Engineer: The target is a type II toxin-antitoxin system mRNA interferase toxin of the RelE/StbE family, from an unclassified Rhizobium.

Target sequence: MKVVWSTTARHDLVHIRAYIARFHPQAARKVGSHIVEAVDSISRHPELGTRTRLVDVRRLVVPGGPYVIYYRLAATSIEVLEVFDGRRAAPRTIGPEDEV

Starting nanobody, numbered sequentially: EVQLVESGGGLVEAGGSLRLSCVASGLTFDTAVLAWFRQVPGQEREFVSHIILEDGETYYADSVKGRFTISRDNAKNAMYLQMNELKPDDTAVYYCAAETVDFNGRNILGGYDFWGQGTQVTVSS

A model of the two together, with the target as the first chain:
């Protein structure tokens, strides 16, 4: 399926990588690659993430790291809604009442 | 392709000021972050400051906060580092760097892939 990055998700990835790169430029590339690989897995297996109370929105914990991806299933595409460190932040796209 | 050229380094007495310039060519929509790093021989490169191009957001290492200011002139394709109240500990080679993120392609590159050649800053006591 086609992958679309929302404005929020683009901002999130840039800021995650910029933060890590302040300390470890090489690690920032690795974290970015892990997030992109997780998104690629979603594009091949759109139902991989855990359902939320919003019927078209799912969440996936990125393997090996603390990052969480929220995405929307559309008819022909996957829209990445946000990416964040699940130990330090909460989703901004959905409220607590919309999580399962 | 992004190419970065630093200038403005030199010798300055403690308490003095310098302004470093980084002229960038080949900037594209993929270029997400411009940054300054510094390196003392025998040590790893240390982050100094960055500017995120999309929103202009800046960040500074604690060691330079309040003394250094990063800025950008889009018309000149240039980034600057104004360094005030310089200390001997600021002595290093200063590098500008660029991070690209390609959201239109299948490969999203990360980390700072493009680096200038560096400019020496020496602060005498």
């Amino acid at each position: 399926m086609k992958v679309v990055w929302s404005t929020t998700a683009r901002h999130d990835l840039v800021h995650i990588r910029a933060y890590i790169a302040r300390f470890h430029p090489q690690a920032a590339r690795k974290v970015g690659s892990h997030i992109v690989e997780a998104v690629d897995s979603i594009s091949r297996h759109p139902e991989l993430g855990t359902r939320t109370r919003l019927v078209d929105v799912r969440r996936l914990v990125v393997p090996g790291g603390p990052y969480v991806i929220y995405y929307r299933l559309a008819a022909t595409s996957i829209e990445v809604l946000e990416v964040f460190d699940g130990r330090r932040a909460a989703p901004r796209t959905i409220g607590p009442e919309d999580e399962v | 392709e992004v190419q970065l050229v630093e200038s403005g380094g030199g010798l300055v007495e403690a308490g003095g000021s310098l302004r470093l310039s980084c002229v960038a060519s080949g900037l594209t929509f993929d270029t997400a972050v411009l940054a300054w790093f510094r390196q003392v021989p025998g040590q790893e490169r240390e982050f100094v400051s960055h500017i995120i191009l999309e929103d202009g957001e800046t960040y500074y290492a604690d060691s330079v906060k309040g003394r250094f200011t990063i800025s950008r002139d889009n018309a000149k394709n240039a980034m600057y580092l104004q360094m005030n109240e310089l200390k001997p500990d600021d002595t290093a080679v200063y590098y500008c760097a660029a991070e690209t993120v390609d959201f239109n392609g299948r490969n999203i590159l990360g980390g700072y892939d493009f680096w200038g050649q560096g400019t020496q800053v020496t602060v005498s006591s």

Analyst: Every structure and outcome here is computed, not measured.

Engineer: What does Tyr59→Phe do in the nanobody's CDR2?

Analyst: It is predicted to be neutral, so the starting design remains the incumbent. Tyr59 rests against target Arg22. The variant's placement is uncertain, leaving the hydroxyl's role unclear.

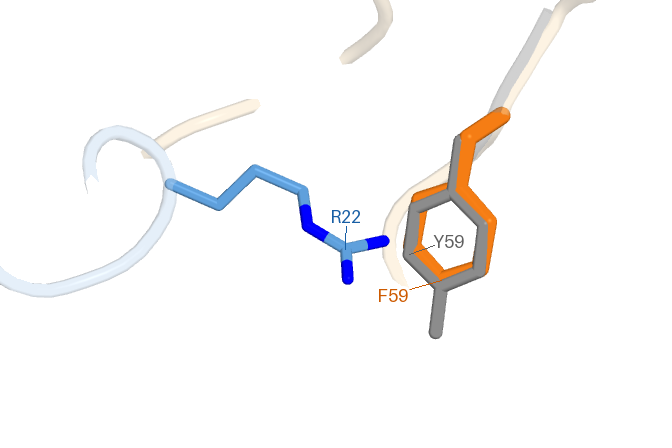
Tyr59→Phe near Arg22, with the old side chain gray, the new one orange and target residues blue. Dashes in these pictures mark polar contacts in a single prediction; the text goes by what most predictions agree on, which may be fewer bonds.

Engineer: And Phe103→Ser, in CDR3?

Analyst: The prediction is deleterious. Phe103 covers target Trp5, Arg10, Leu13 and Val14. Serine is probably too small and polar for that largely hydrophobic patch, though no reliable pose emerges.

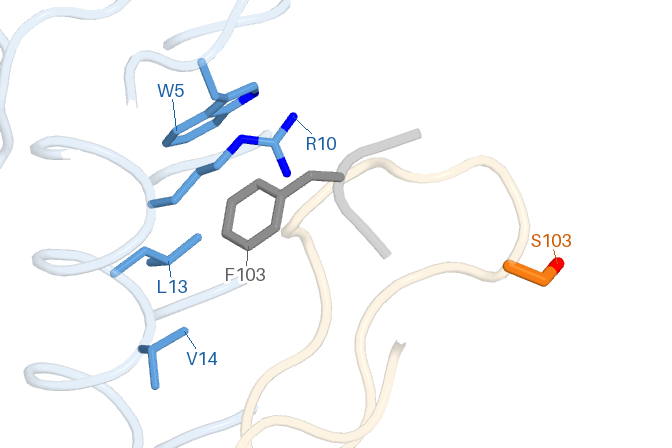
Phe103→Ser, laid onto the earlier pose, with target Trp5, Arg10, Leu13 and Val14.

Engineer: What about Phe103→Tyr?

Analyst: That is also predicted to be deleterious. The ring remains, so the added hydroxyl may suit the same patch poorly, but the pose is too uncertain to tell.

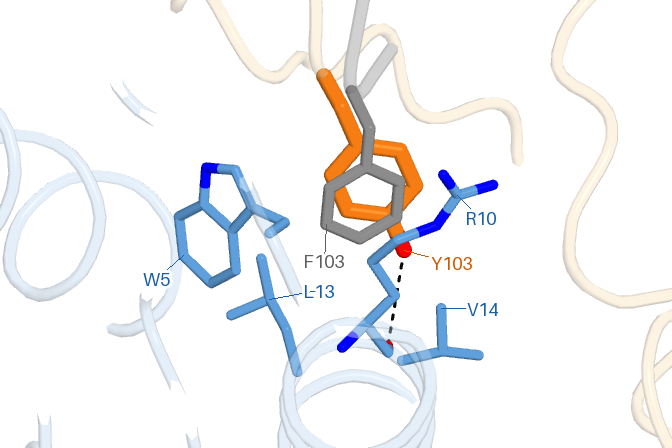
Phe103→Tyr beside target Trp5, Arg10, Leu13 and Val14.

Engineer: How does Ile52→Thr fare in CDR2?

Analyst: It comes out as deleterious in the predictions. Ile52 lies against target His15, and smaller, more polar threonine may cover it less well. There is no dependable structure to check.

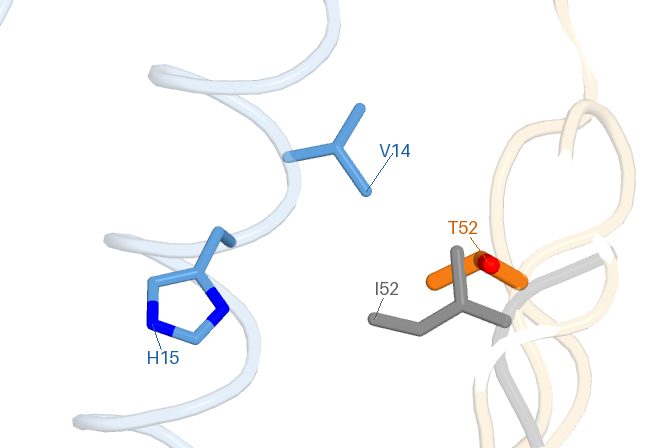
Ile52→Thr near target Val14 and His15.

Engineer: Next is Glu99→Phe, in CDR3.

Analyst: This is predicted to be strongly beneficial and becomes the incumbent. Glu99 forms a salt bridge with target Arg17, whereas phenylalanine packs against target Ala21 and Pro25. Binder Val33 and Ile52 also reach target Ala18, although contacts with target Val14, Val36 and Arg29 drop away. Covering small nonpolar residues on the helices seems worth more than that charge pair.

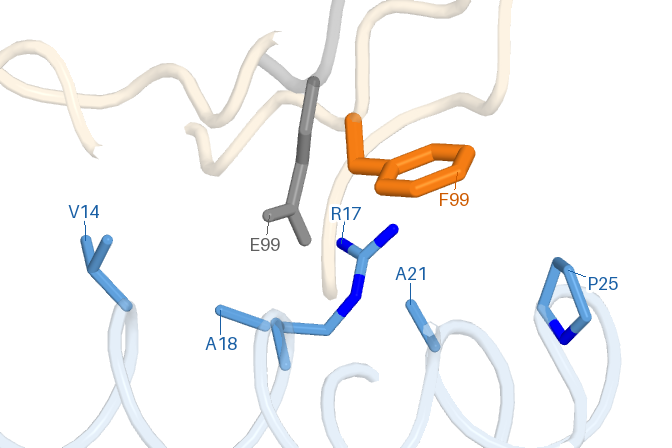
Glu99→Phe with target Arg17, Ala18, Ala21 and Pro25.

Engineer: With that carried forward, what about Asp55→Phe in CDR2?

Analyst: The step is predicted to be deleterious. Asp55 hydrogen-bonds to target His11 and His15; phenylalanine can only lean on His11. Binder Phe99 also loses its new packing, and gains elsewhere apparently fail to compensate.

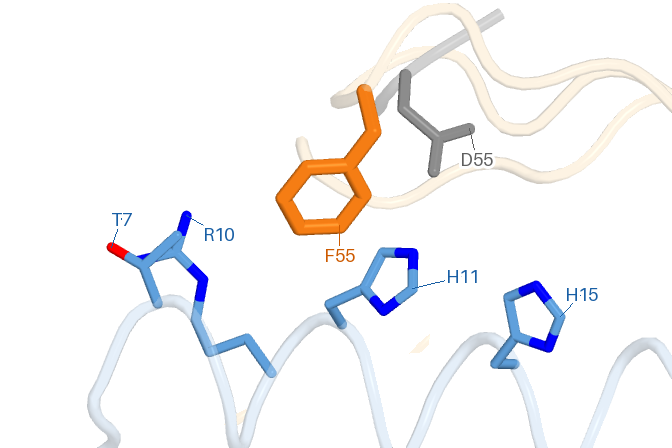
Asp55→Phe with target Thr7, Arg10, His11 and His15.

Engineer: And Ala32→Pro, in CDR1?

Analyst: Neutral is the prediction, so the incumbent stays. Ala32 has no consistent partner, and proline's added contact with target Val14 makes no evident difference.

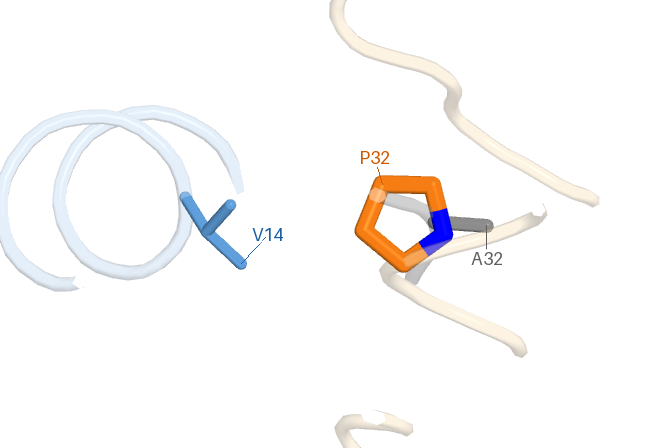
Ala32→Pro beside target Val14.

Engineer: What does Asp55→Arg do?

Analyst: It is predicted to be deleterious. Arginine hydrogen-bonds to target His11 and packs against it, but leaves His15 to binder Glu57. A positive side chain may suit the histidine pair less than an acid does.

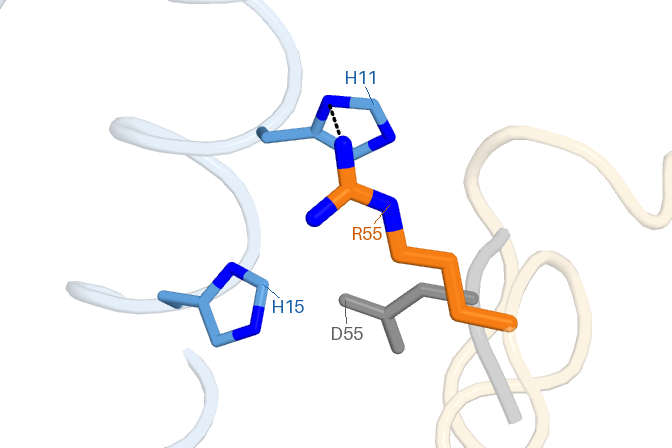
Asp55→Arg with target His11 and His15.

Engineer: And Ile52→Asn?

Analyst: This one is predicted to be strongly deleterious. The incumbent's isoleucine packs against target His15 and Ala18, while asparagine only grazes Val14 and His15. Together with threonine, that suggests a need for nonpolar bulk.

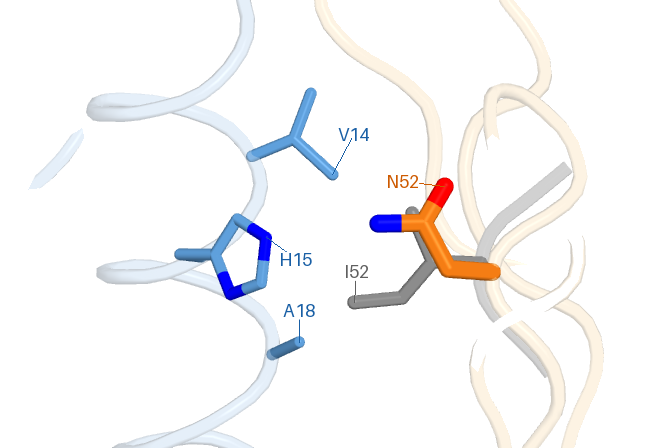
Ile52→Asn near target Val14, His15 and Ala18.

Engineer: How about Gly110→Leu, in CDR3?

Analyst: A deleterious effect is predicted. The glycine backbone hydrogen-bonds to target Arg17; leucine packs against target Arg29 instead. Binder Phe99 loses target Pro25 and binder Ile52 loses target Ala18, so the extra bulk may unsettle neighbouring contacts.

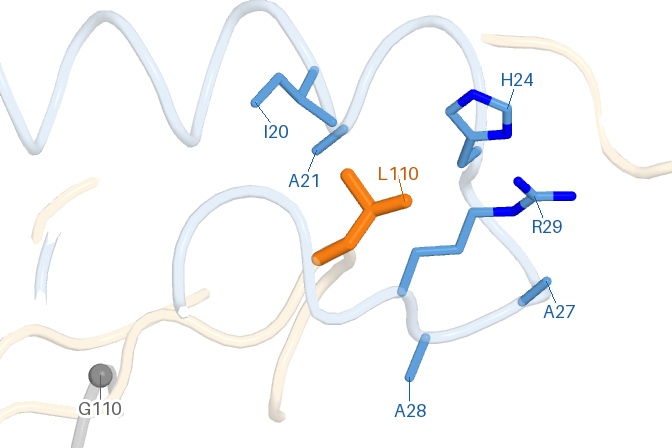
Gly110→Leu, with the old binder laid onto the new pose, near target Ile20, Ala21, His24 and Arg29.

Engineer: What comes of Arg106→Glu, also in CDR3?

Analyst: It is predicted to be beneficial and becomes the incumbent. Arginine pairs with target Asp40. Glutamate instead forms a salt bridge with target Lys2, packs against Val4 and makes a backbone-to-backbone hydrogen bond with Trp5. Binder Asn107 and Ile108 also engage this strand, while binder Phe103 leaves target Trp5 and Leu13. The charge reversal seems to settle the loop along the strand.

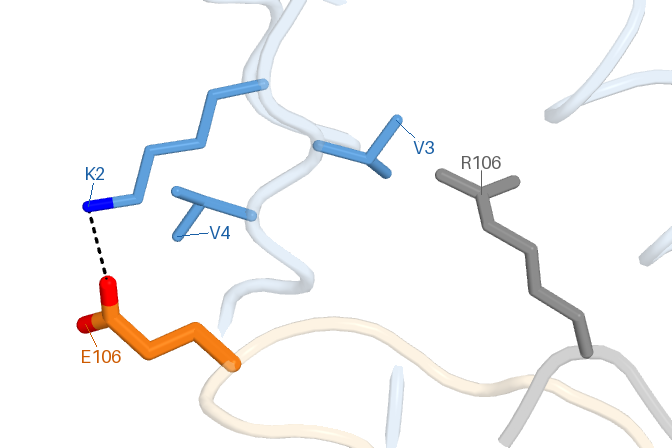
Arg106→Glu, with the old binder laid onto the new pose, beside target Lys2, Val3 and Val4.

Engineer: Then Thr100→Asp, in the same loop?

Analyst: The models predict a deleterious step. Either residue hydrogen-bonds to target Arg17 through its backbone, so the acid adds no salt bridge. Binder Glu106 loses its strand contacts, which may contribute.

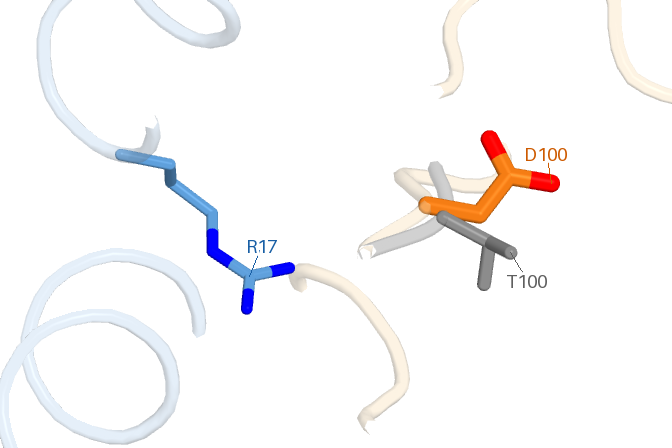
Thr100→Asp beside target Arg17.

Engineer: What about Glu54→Asp, in CDR2?

Analyst: That is predicted to be neutral and is not kept. The shorter acid trades a salt bridge with target Arg10 for a hydrogen bond to target His11, still packing against that histidine. The exchange looks even.

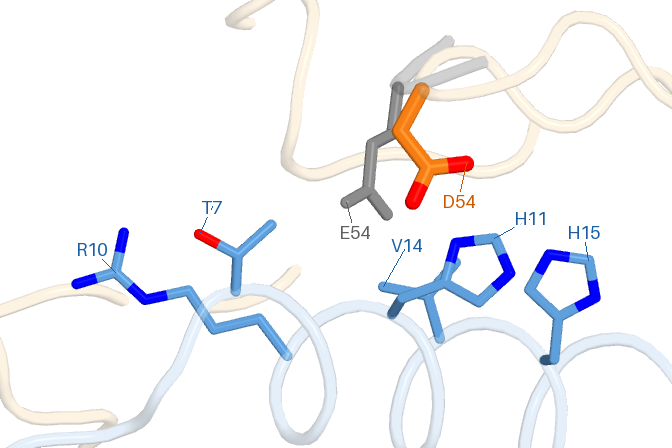
Glu54→Asp near target Arg10, His11 and His15.

Engineer: And Asp55→Asn?

Analyst: It is predicted to be deleterious. Despite its similar shape, asparagine loses both hydrogen bonds to the target histidines and merely brushes His15. That points to the negative charge mattering.

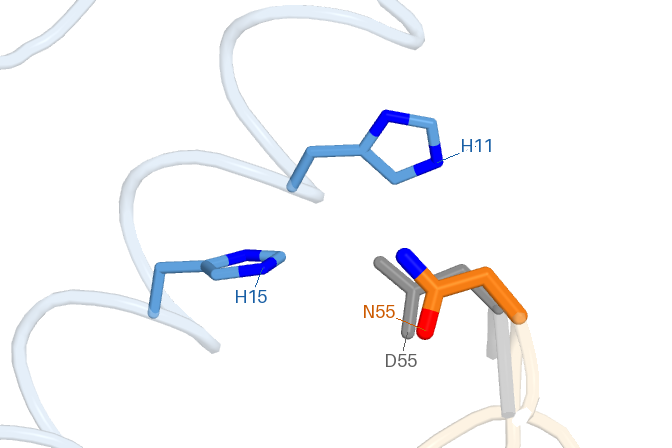
Asp55→Asn with target His11 and His15.

Engineer: How does Tyr112→Glu fare in CDR3?

Analyst: Deleterious, by prediction. Tyrosine only skims target Arg17 and Arg29, and glutamate skims Arg17 without pairing with it. These slight contacts don't explain the result, though binder Glu106 again loses the strand.

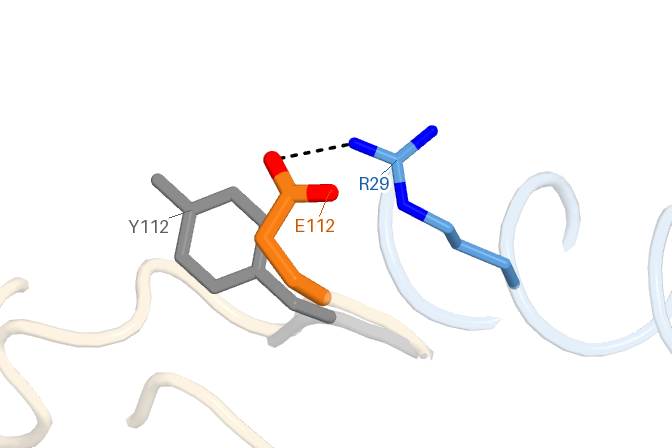
Tyr112→Glu near target Arg29.

Engineer: And Ile108→Ala, in that loop?

Analyst: The edit is predicted to be neutral, leaving the incumbent in place. Isoleucine packs against target Trp5, Arg10 and Leu13, while alanine has no lasting contact. Binder Val101 and Phe103 move onto that patch, perhaps compensating. Binder Glu106 loses the strand here too, so that loss alone need not be costly.

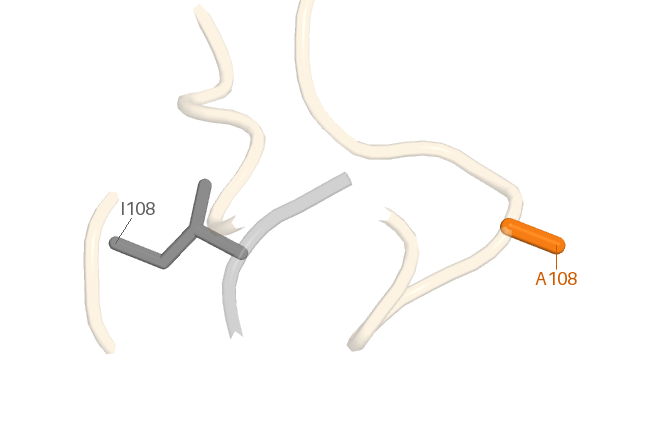
Ile108→Ala, with the old binder laid onto the new pose and no target residue close enough to draw.

Engineer: What does Gly111→Leu do in CDR3?

Analyst: It is predicted to be beneficial and takes over as the incumbent. Glycine hardly reaches target Arg17 and Arg29, whereas leucine packs against Arg17 and Gly32, plausibly filling space between two helices. Binder Gly105 and Glu106 gain backbone hydrogen bonds to target Arg10, and binder Ile108 exchanges target Leu13 for Val36.

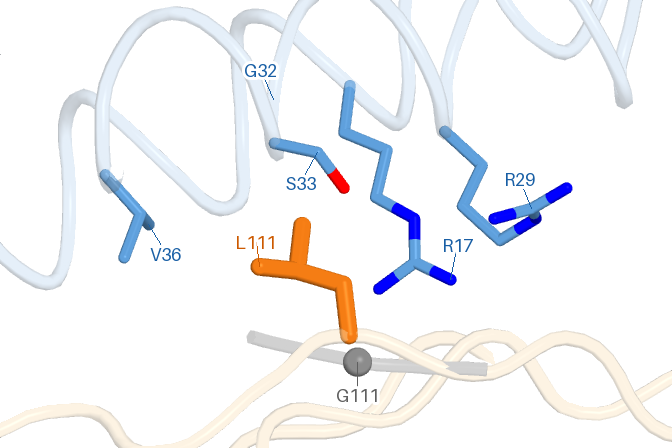
Gly111→Leu among target Arg17, Arg29, Gly32, Ser33 and Val36.

Engineer: And Asp55→Glu?

Analyst: The predicted effect is neutral, so aspartate stays. Glutamate keeps the hydrogen bonds to target His11 and His15 and takes over packing on His11 from binder Glu54. Charge seems to matter more than length.

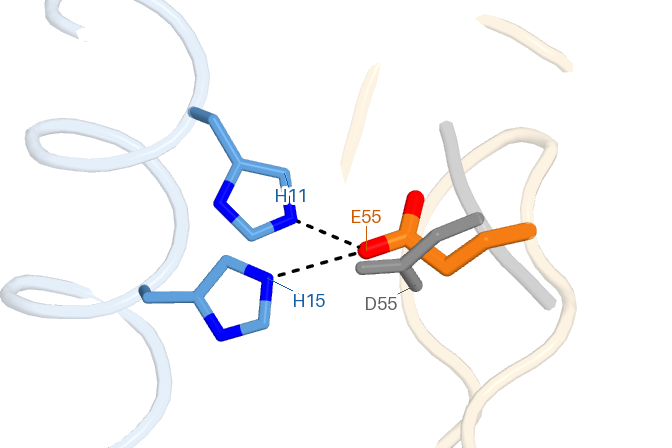
Asp55→Glu with target His11 and His15.

Engineer: What about Phe103→Trp?

Analyst: It too is predicted to be neutral and is not kept. Phenylalanine now packs only against target Arg10. Tryptophan adds target Trp5, while binder Tyr59 loses a hydrogen bond to target Arg22. A larger, mostly nonpolar ring appears tolerable in this loop arrangement.

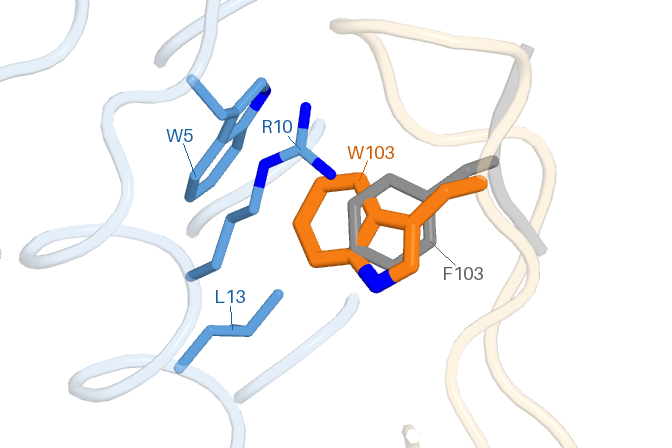
Phe103→Trp beside target Trp5, Arg10 and Leu13.

Engineer: Which design is best overall?

Analyst: The one carrying Glu99→Phe/Arg106→Glu/Gly111→Leu. Together these edits are predicted to be strongly beneficial relative to the start, and the interface is modelled with confidence.

Final sequence: EVQLVESGGGLVEAGGSLRLSCVASGLTFDTAVLAWFRQVPGQEREFVSHIILEDGETYYADSVKGRFTISRDNAKNAMYLQMNELKPDDTAVYYCAAFTVDFNGENILGLYDFWGQGTQVTVSS

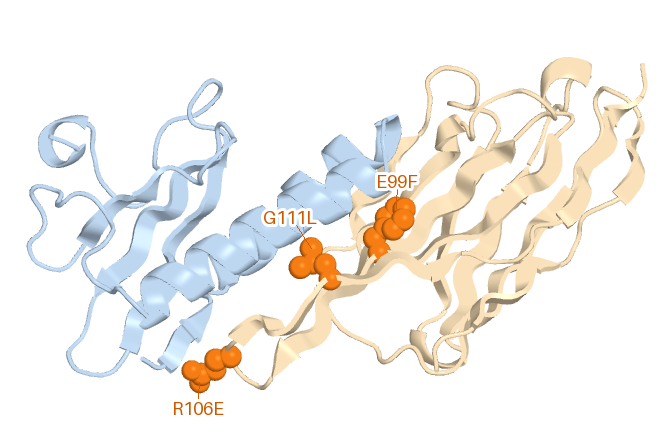
The final complex, with the target pale blue, the binder pale orange and side chains that differ from the start as orange spheres.

Engineer: So what does this target want from a binder?

Analyst: The predictions favor nonpolar cover along its helices: an aromatic at binder position 99 over target Ala21 and Pro25, leucine at 111 against target Arg17 and Gly32, and isoleucine at 52 on target His15 and Ala18. Position 103, by target Arg10, suits phenylalanine or tryptophan. Binder Phe47, His50 and Tyr59 surround target Arg22, and binder Asp113 pairs with target Arg17 and Arg29, though these contacts go largely untested.

They also favor acids in particular places: aspartate or glutamate at binder position 55 for target His11 and His15, and glutamate at 106 for target Lys2 and its strand. Nearness to an arginine is not enough, since acids at binder positions 100 and 112 are predicted to be deleterious. The other binder edits to avoid are small polar residues at 52, serine or tyrosine at 103, loss of the acid at 55, and leucine in place of Gly110.